# Tuning a two-helix minibinder against a DUF3848 protein

The target is a DUF3848 domain-containing protein from Eubacteriales, and the sequence shown may be just one domain of it.

Target sequence: MDTKELNEKLLKQMRDEQDHYREWLVSLSPEDILHHAYEYAVREDILASLGWMDLEDNLAQTLLDCDKPLQDIYDRWENLETSYMEIIWDTIQQQAKDAEKLKENDEMTM

Starting binder: SPRLERIRRLMEEVEALLEVHKHRKAPQAASELREKNPGMSEEEAKEIAEGWAQGRRERLVAEIRQMVDAAL

Structure prediction before any mutation:
């Protein structure tokens, strides 16, 4: 199976996974649908990226062997996004500490 | 109703979040587009990627709204 055929098979499998996710979403209350809306959108972006770029054969085959590759990718994205927000918070705190330190030094040298 | 107003506000929050997400993704899409099309200018790739990102946001918002409306 060539690289294009392998990636097309992967996309079909992952689209089927997303279709089942959508079927589950429509069974929920409006509030719960909205609570999951970001995940739905990110999953669609993952699918669009794979439609645009082909994975190397070994990577595509590895994902084909997974039960829920789309969910696995989203879960990793969510973990990365959580880590990113922690970095932002740490950056805010460090900048505030640095600014406070500069103010104290200016007062001491005056 | 109080419930309908809450759902309206939640939908507005989702739309705002997807707008931020669109802006984060458009530069990446432009870069990927140039990788697949080496002769494409940076300006052309950005314009195409921004149009694509806007269309996807509108489609995703419409899909989410349809699911919410159907559940009401």
């Amino acid at each position: 199976m060539d690289t294009k055929e392998l990636n097309e098979k992967l996309l079909k499998q992952m689209r089927d996974e997303q279709d089942h996710y959508r079927e589950w979403l429509v069974s929920l209350s409006p509030e719960d649908i909205l609570h999951h809306a970001y995940e739905y959108a990110v999953r669609e972006d993952i699918l669009a990226s794979l439609g645009w770029m082909d994975l190397e054969d070994n990577l595509a085959q590895t994902l084909l062997d997974c039960d829920k590759p789309l969910q696995d990718i989203y879960d990793r994205w969510e973990n990365l996004e959580t880590s990113y927000m922690e970095i932002i918070w740490d950056t805010i705190q460090q900048q505030a500490k640095d600014a406070e330190k500069l103010k104290e030094n200016d007062e001491m040298t005056m | 109703s109080p419930r309908l107003e809450r759902i309206r506000r939640l939908m507005e929050e989702v739309e705002a979040l997807l707008e931020v997400h669109k802006h984060r993704k458009a530069p990446q899409a432009a870069s990927e587009l140039r990788e697949k099309n080496p002769g494409m200018s940076e300006e052309e790739a950005k314009e195409i990627a921004e149009g694509w990102a806007q269309g996807r946001r509108e489609r995703l918002v419409a899909e989410i709204r349809q699911m919410v409306d159907a559940a009401l």

The 72-residue binder lays two helices against a mostly helical site. Its first helix runs from the target's Pro30 and Glu31, past Leu34 and Tyr38, to Asp45, Glu81 and Trp52. The second comes back along the target's Glu44, Ala41, Tyr40 and Ile33, finishing beside Pro30.

All structures and binding outcomes here are computational estimates, and none has been measured. Each round mutates the best design so far, called the template, and is compared with it.

## Round 1: M67F

Can an aromatic ring replace methionine late in the binder's second helix?

Result: M67F is predicted to be severely damaging. Met67 nestles among the target's Leu25, Val26, Ile33 and Tyr40, whereas the mutant cannot be placed reliably on the target. A flexible chain probably fits this hydrophobic patch in a way that a broad, rigid ring cannot.

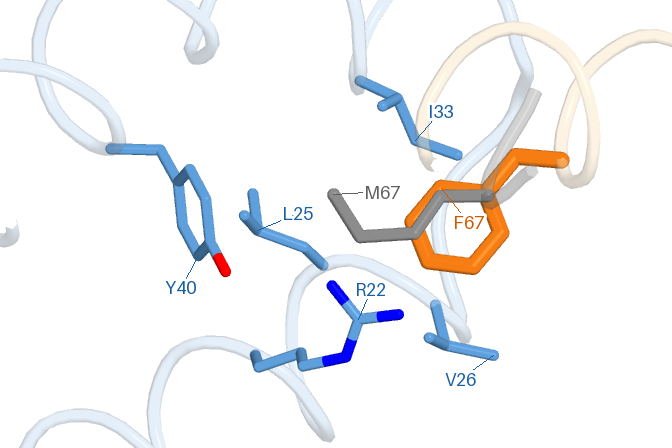
M67F among the target's Leu25, Val26, Ile33 and Tyr40, with the old side chain gray, the new one orange and target residues blue. Only one of the repeated predictions is pictured each time, with dashes for its possible hydrogen bonds; a bond that most other predictions lack is treated as absent in the text.

## Round 2: V14W/E63I/I64L

What happens with tryptophan in the first helix and two aliphatic replacements in the second?

Result: The variant ranks far lower, with no dependable binding pose. In the template, Val14 and Ile64 both touch the target's Ala37, and Glu63 hydrogen-bonds to its Tyr40. Tryptophan may crowd that close fit, and isoleucine cannot make the bond, but their effects are not separable here.

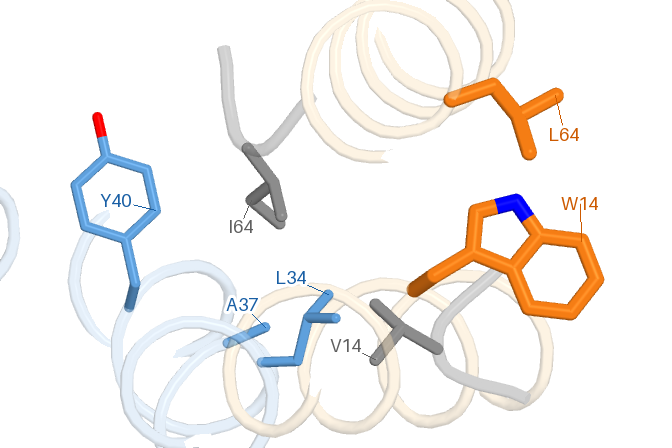
I64L and V14W, overlaid on the earlier pose, near the target's Leu34, Ala37 and Tyr40.

## Round 3: L17R

How does a positive charge fare in place of a first-helix leucine?

Result: Predicted affinity is higher. Leu17 rests against the target's Tyr38, and Arg17 keeps that contact while adding a salt bridge to the target's Glu81. The binder's Leu18 now meets Tyr38 too. Arginine seems to suit this spot because its long stem can lie along a ring while its tip reaches an acid. L17R joins the template.

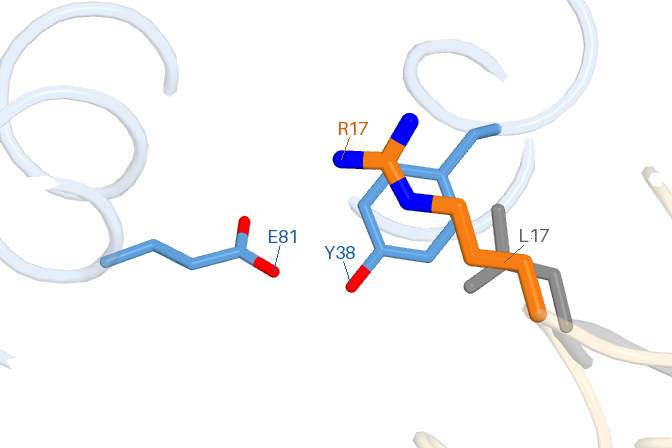
L17R beside the target's Tyr38 and Glu81.

## Round 4: V14R/K36E/A71H

Will the binder take an arginine, a charge reversal and a histidine together?

Result: The trio is predicted to be highly damaging, and its placement becomes uncertain. Val14 and Ala71 are small residues against the target's Ala37 and Pro30, while Lys36 lies on the target's Trp52 and hydrogen-bonds to its backbone. Added bulk could upset either small site, and glutamate lacks lysine's hydrogen-bond donor.

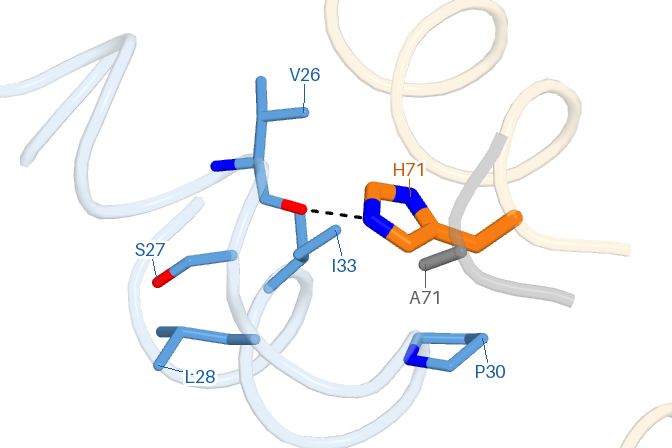
A71H near the target's Val26, Leu28, Pro30 and Ile33.

## Round 5: L72I

Does the branching of the binder's last side chain matter?

Result: L72I is predicted to be tolerated, ranking about level with the template. Both isomers touch the target's Pro30, so this terminal loop position appears to accept either shape. The template keeps leucine.

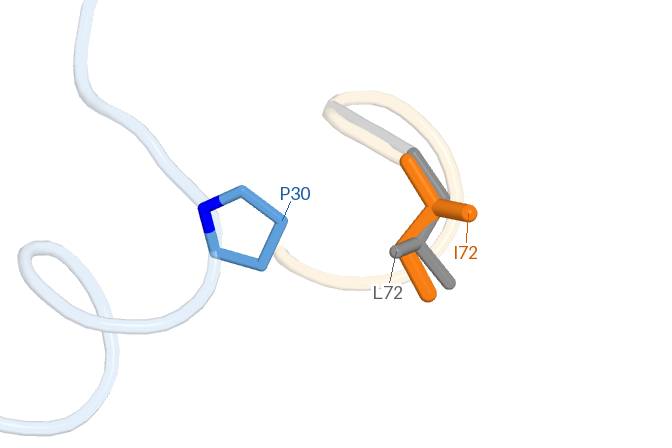
L72I next to the target's Pro30.

## Round 6: K25R/L60F/E63L

What about exchanging one base for another while making the second helix more hydrophobic?

Result: This combination ranks much worse, and the binder shifts on the target. Arg25 loses the contact Lys25 makes with the target's Asp45. Phe60 touches the target's Ala41 and Glu44 as leucine does, while Leu63 leans on Tyr40 without glutamate's hydrogen bond. The lost polar pairing may contribute, though no mutation is tested alone.

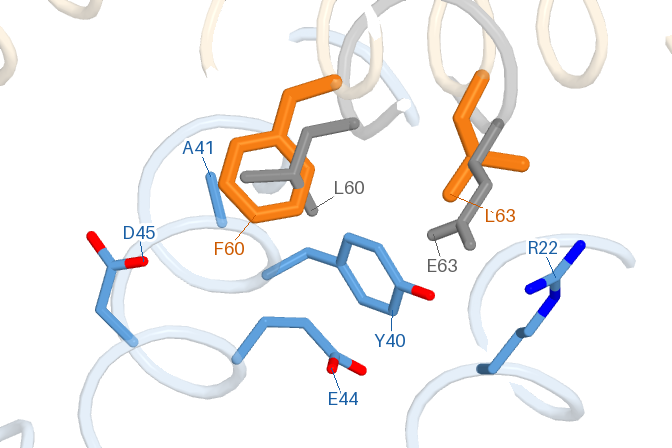
L60F and E63L near the target's Tyr40, Ala41, Glu44 and Asp45.

## Round 7: A71I

Is a larger hydrophobic residue useful near the end of the second helix?

Result: Predicted affinity is far lower. Ala71 sits against the target's Pro30, and isoleucine alone is enough to leave the complex without a convincing pose. The likely explanation is a lack of room, which would also fit the histidine in round 4.

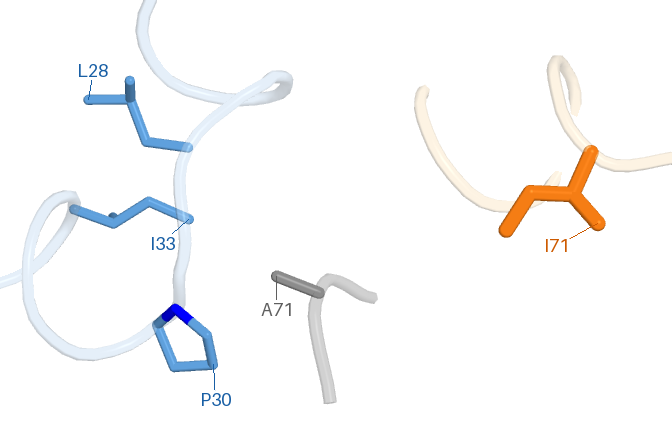
A71I, overlaid on the earlier pose, near the target's Leu28, Pro30 and Ile33.

## Round 8: E13Q

What does neutralizing a first-helix glutamate do?

Result: The ranking is essentially unchanged. Neither Glu13 nor Gln13 makes lasting contact with the target, which probably explains why the charge matters so little. Glu13 stays.

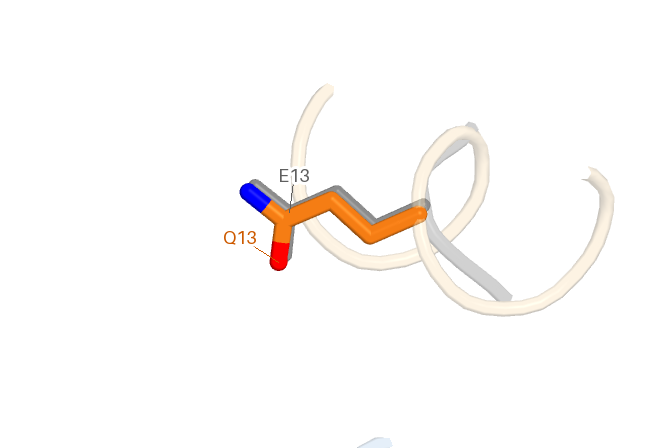
E13Q, with no target residue close enough to draw.

## Round 9: W52G

How does the second helix respond when its tryptophan becomes glycine?

Result: W52G ranks far lower. The binder's Trp52 packs against the target's own Trp52, and glycine has no side chain to offer. Elsewhere, the binder's Leu18 leaves Tyr38, Arg56 loses its hydrogen bond to the Glu44 backbone, and Glu63 comes close to the like-charged Glu44. The ring may steady the wider interface, and glycine could also loosen the helix.

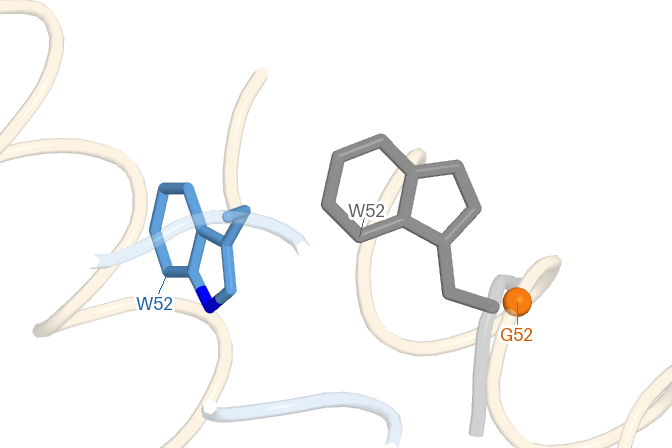
W52G opposite the target's Trp52.

## Round 10: L10A/R24N/L72Y

Can two shorter side chains in the first helix be combined with a terminal tyrosine?

Result: Together they are predicted to be very damaging. Ala10 still meets the target's Leu34 but no longer reaches Glu31, and Asn24 gives up arginine's salt bridge to Glu81. Tyr72 stays on the target's Pro30, joined by the binder's Val68. The first-helix losses are plausible causes, although neither is isolated.

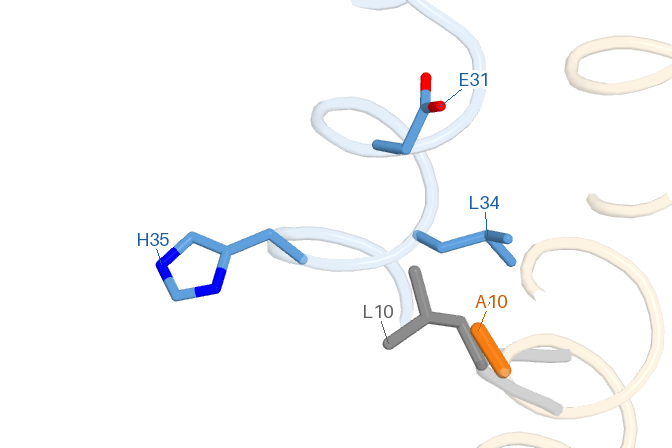
L10A near the target's Glu31, Leu34 and His35.

## Round 11: R17I/H21N/R24K

What follows from changing three neighbors along one face of the first helix?

Result: The design ranks far worse and finds no trustworthy pose. In the template, Arg17 and Arg24 both pair with the target's Glu81, while His21 touches Tyr38 and hydrogen-bonds to Asp45. Isoleucine removes a charge, and asparagine and lysine change reach and geometry, so this polar network probably suffers as a whole.

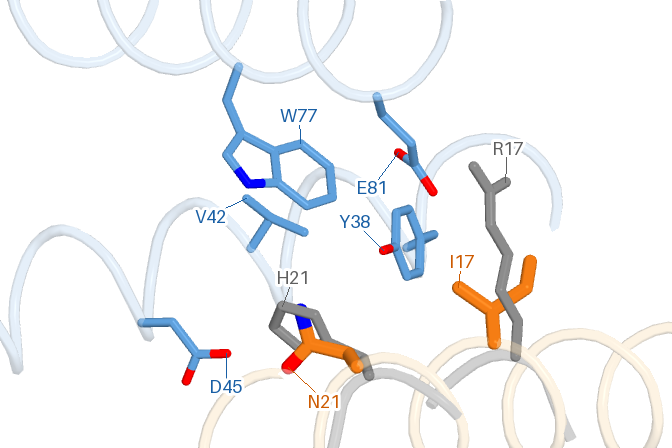
H21N and R17I, overlaid on the earlier pose, near the target's Tyr38, Asp45 and Glu81.

## Round 12: R3Q/R56I/M67L

How does the binder do with two arginines replaced and methionine turned into leucine?

Result: Predicted affinity is much lower. Gln3 and Ile56 only graze the target's Glu31 and Asp45, where the arginines form salt bridges. Leu67 retains the target's Ile33 but loses Leu25, Val26 and Tyr40. Both charge pairing and hydrophobic coverage shrink, and either could account for the drop.

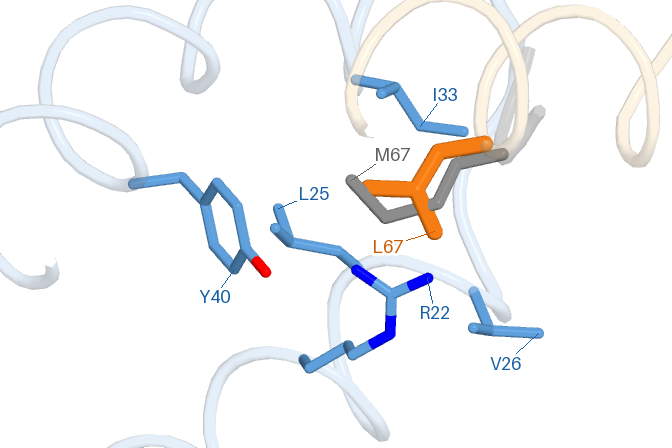
M67L near the target's Leu25, Val26, Ile33 and Tyr40.

## Round 13: K25L/A29T/L60Y

What do leucine and threonine in the first helix bring alongside tyrosine in the second?

Result: The set is predicted to be advantageous. Tyr60 preserves leucine's packing on the target's Ala41 and Glu44 and extends to Asp45, hydrogen-bonding to both its side chain and backbone. The binder's Leu25 touches Asp45 as lysine did, and position 29 remains off the interface. Ile64 gains the target's Tyr40, while Arg56 loses its bond to the Glu44 backbone.

Tyrosine's hydroxyl, absent from the phenylalanine of round 6, is an appealing explanation, but neither round isolates position 60. All three mutations enter the template.

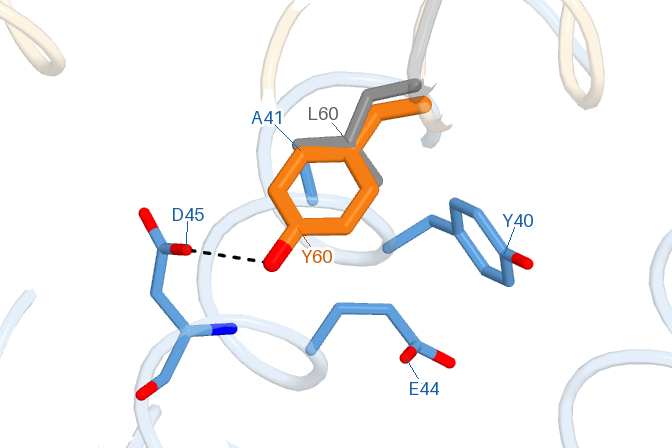
L60Y beside the target's Tyr40, Ala41, Glu44 and Asp45.

## Round 14: V14A/R56I/M67V

How do smaller nonpolar residues perform across the two helices?

Result: They rank far below the template, and no reliable pose emerges. The mutations shorten Val14 at the target's Ala37, remove the charge that pairs Arg56 with Asp45, and trim Met67 at the patch around Ile33. Valine may be too short to span that patch, though the blame could be shared.

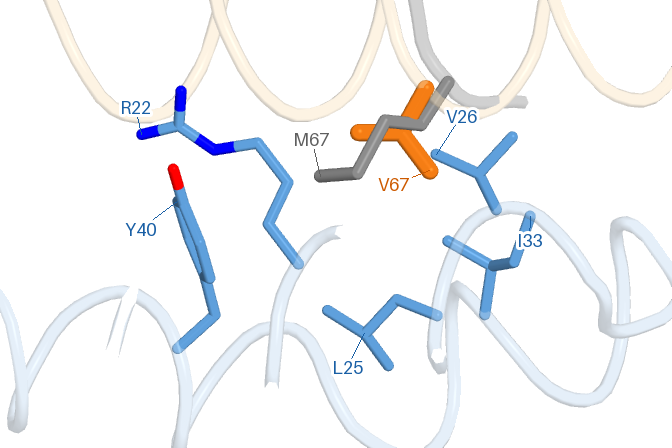
M67V near the target's Leu25, Val26, Ile33 and Tyr40.

## Round 15: L10N/E32M/R56H

What if asparagine, methionine and histidine come in together?

Result: The variant ranks worse. Asn10 loses the target's Glu31 and only brushes Leu34, while Met32 keeps the target's Met53 but loses its Trp52. His56 touches Glu44 and replaces the salt bridge to Asp45 with a hydrogen bond. The binder's Tyr60 also lets go of Asp45, so the cost may extend beyond the mutated sites.

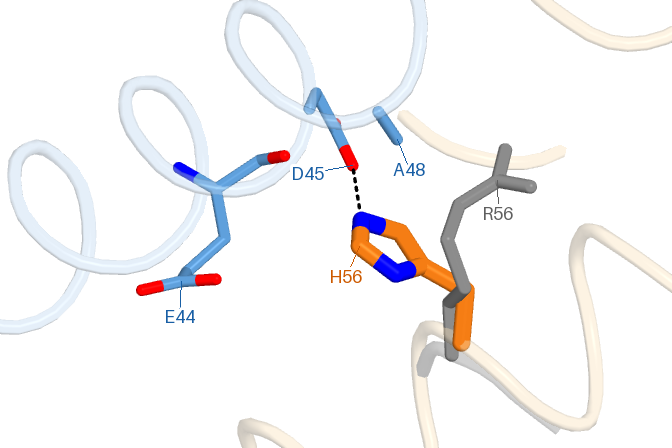
R56H near the target's Glu44, Asp45 and Ala48.

## Round 16: E32K/Y60R/E63D

How does the interface respond to two new bases and a shorter acid?

Result: The combination is predicted to be tolerated, with no clear change in rank. Arg60 still touches the target's Ala41 and Glu44 and forms a salt bridge to Asp45, while Arg56 loses its own. Asp63 keeps the hydrogen bond to Tyr40 and pairs with the target's Arg22. Lys32 retains the target's Trp52 but not Met53, and Ile64 leaves Tyr40. Gains and losses seem to cancel, and the template stands.

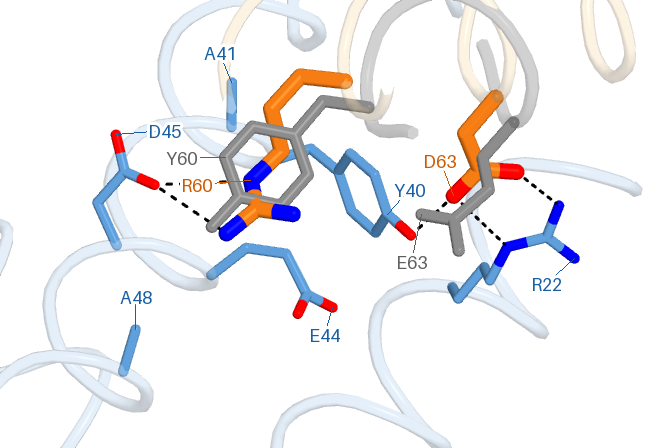
Y60R and E63D near the target's Arg22, Tyr40, Glu44 and Asp45.

## Round 17: L10Y/R17N/L18N

Can the first helix use a tyrosine and two adjacent asparagines?

Result: Predicted affinity falls sharply. Tyr10 holds the target's Leu34 but loses Glu31. Asn17 reaches neither Tyr38 nor Glu81, and Asn18 leaves Tyr38 and scarcely meets Ala41. The binder's Tyr60 also loses its bond to the Asp45 backbone. Short polar side chains look ill suited to covering Tyr38, though their share of the loss is unknown.

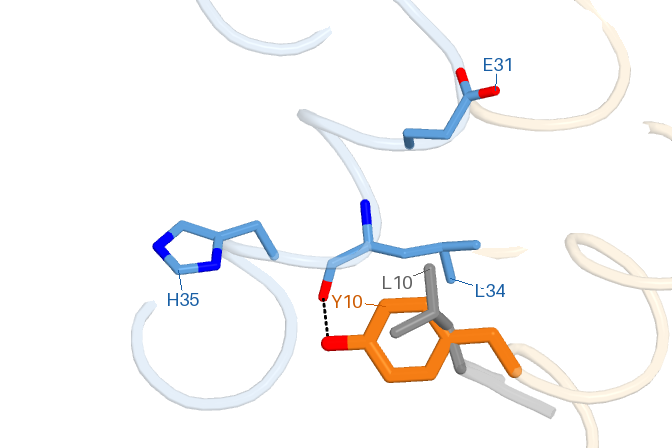
L10Y near the target's Glu31, Leu34 and His35.

## Round 18: R6I/L18K/E32D

What comes of removing one positive charge, adding another and shortening a glutamate?

Result: The design ranks much lower, with no credible placement on the target. Arg6 has no persistent contact in this template, but Leu18 packs against the target's Tyr38 and Ala41, and Glu32 against its Trp52 and Met53. Lysine may put a charge in a nonpolar spot, and aspartate may lack reach, but the cause remains unresolved.

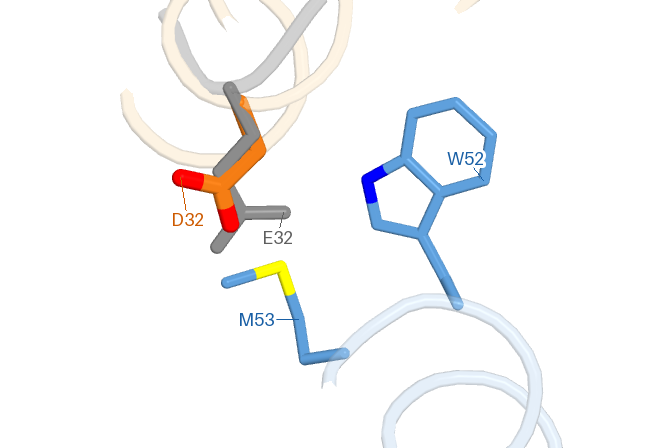
E32D, overlaid on the earlier pose, near the target's Trp52 and Met53.

## The final design: L17R/K25L/A29T/L60Y

The best design is the template from round 13, which also carries L17R from round 3. It ranks far higher than the starting binder, and its interface is predicted with confidence.

Final binder: SPRLERIRRLMEEVEARLEVHKHRLAPQTASELREKNPGMSEEEAKEIAEGWAQGRRERYVAEIRQMVDAAL

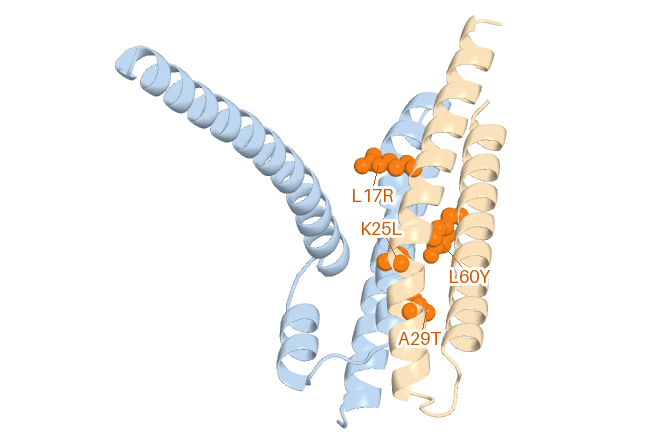
The final complex, with the target pale blue, the binder pale orange and the side chains changed by L17R/K25L/A29T/L60Y as orange spheres.

## What this target wants

The predictions favor closely fitted nonpolar packing combined with polar groups that reach the target's acids. Single mutations give the clearest guidance on binder positions: arginine at 17 to span the target's Tyr38 and Glu81, tryptophan at 52 against the target's Trp52, flexible methionine at 67 for the patch around Ile33, and small alanine at 71 against Pro30.

Combined mutations offer softer evidence. They favor keeping the binder's Leu10, Val14, Leu18 and Ile64 along the target's Leu34, Ala37 and Tyr38, with Arg3 facing Glu31. Near the target's Asp45, the best-ranked designs have His21, Arg56 and either tyrosine or arginine at binder position 60. They also keep an acid at 63 to hydrogen-bond with the target's Tyr40.

The predictions argue against extra bulk at binder positions 67 and 71, glycine at 52, and combinations that strip away salt bridges or shorten packing side chains. There is some freedom at 13, where glutamine serves about as well as glutamate, and at 72, where isoleucine can stand in for leucine.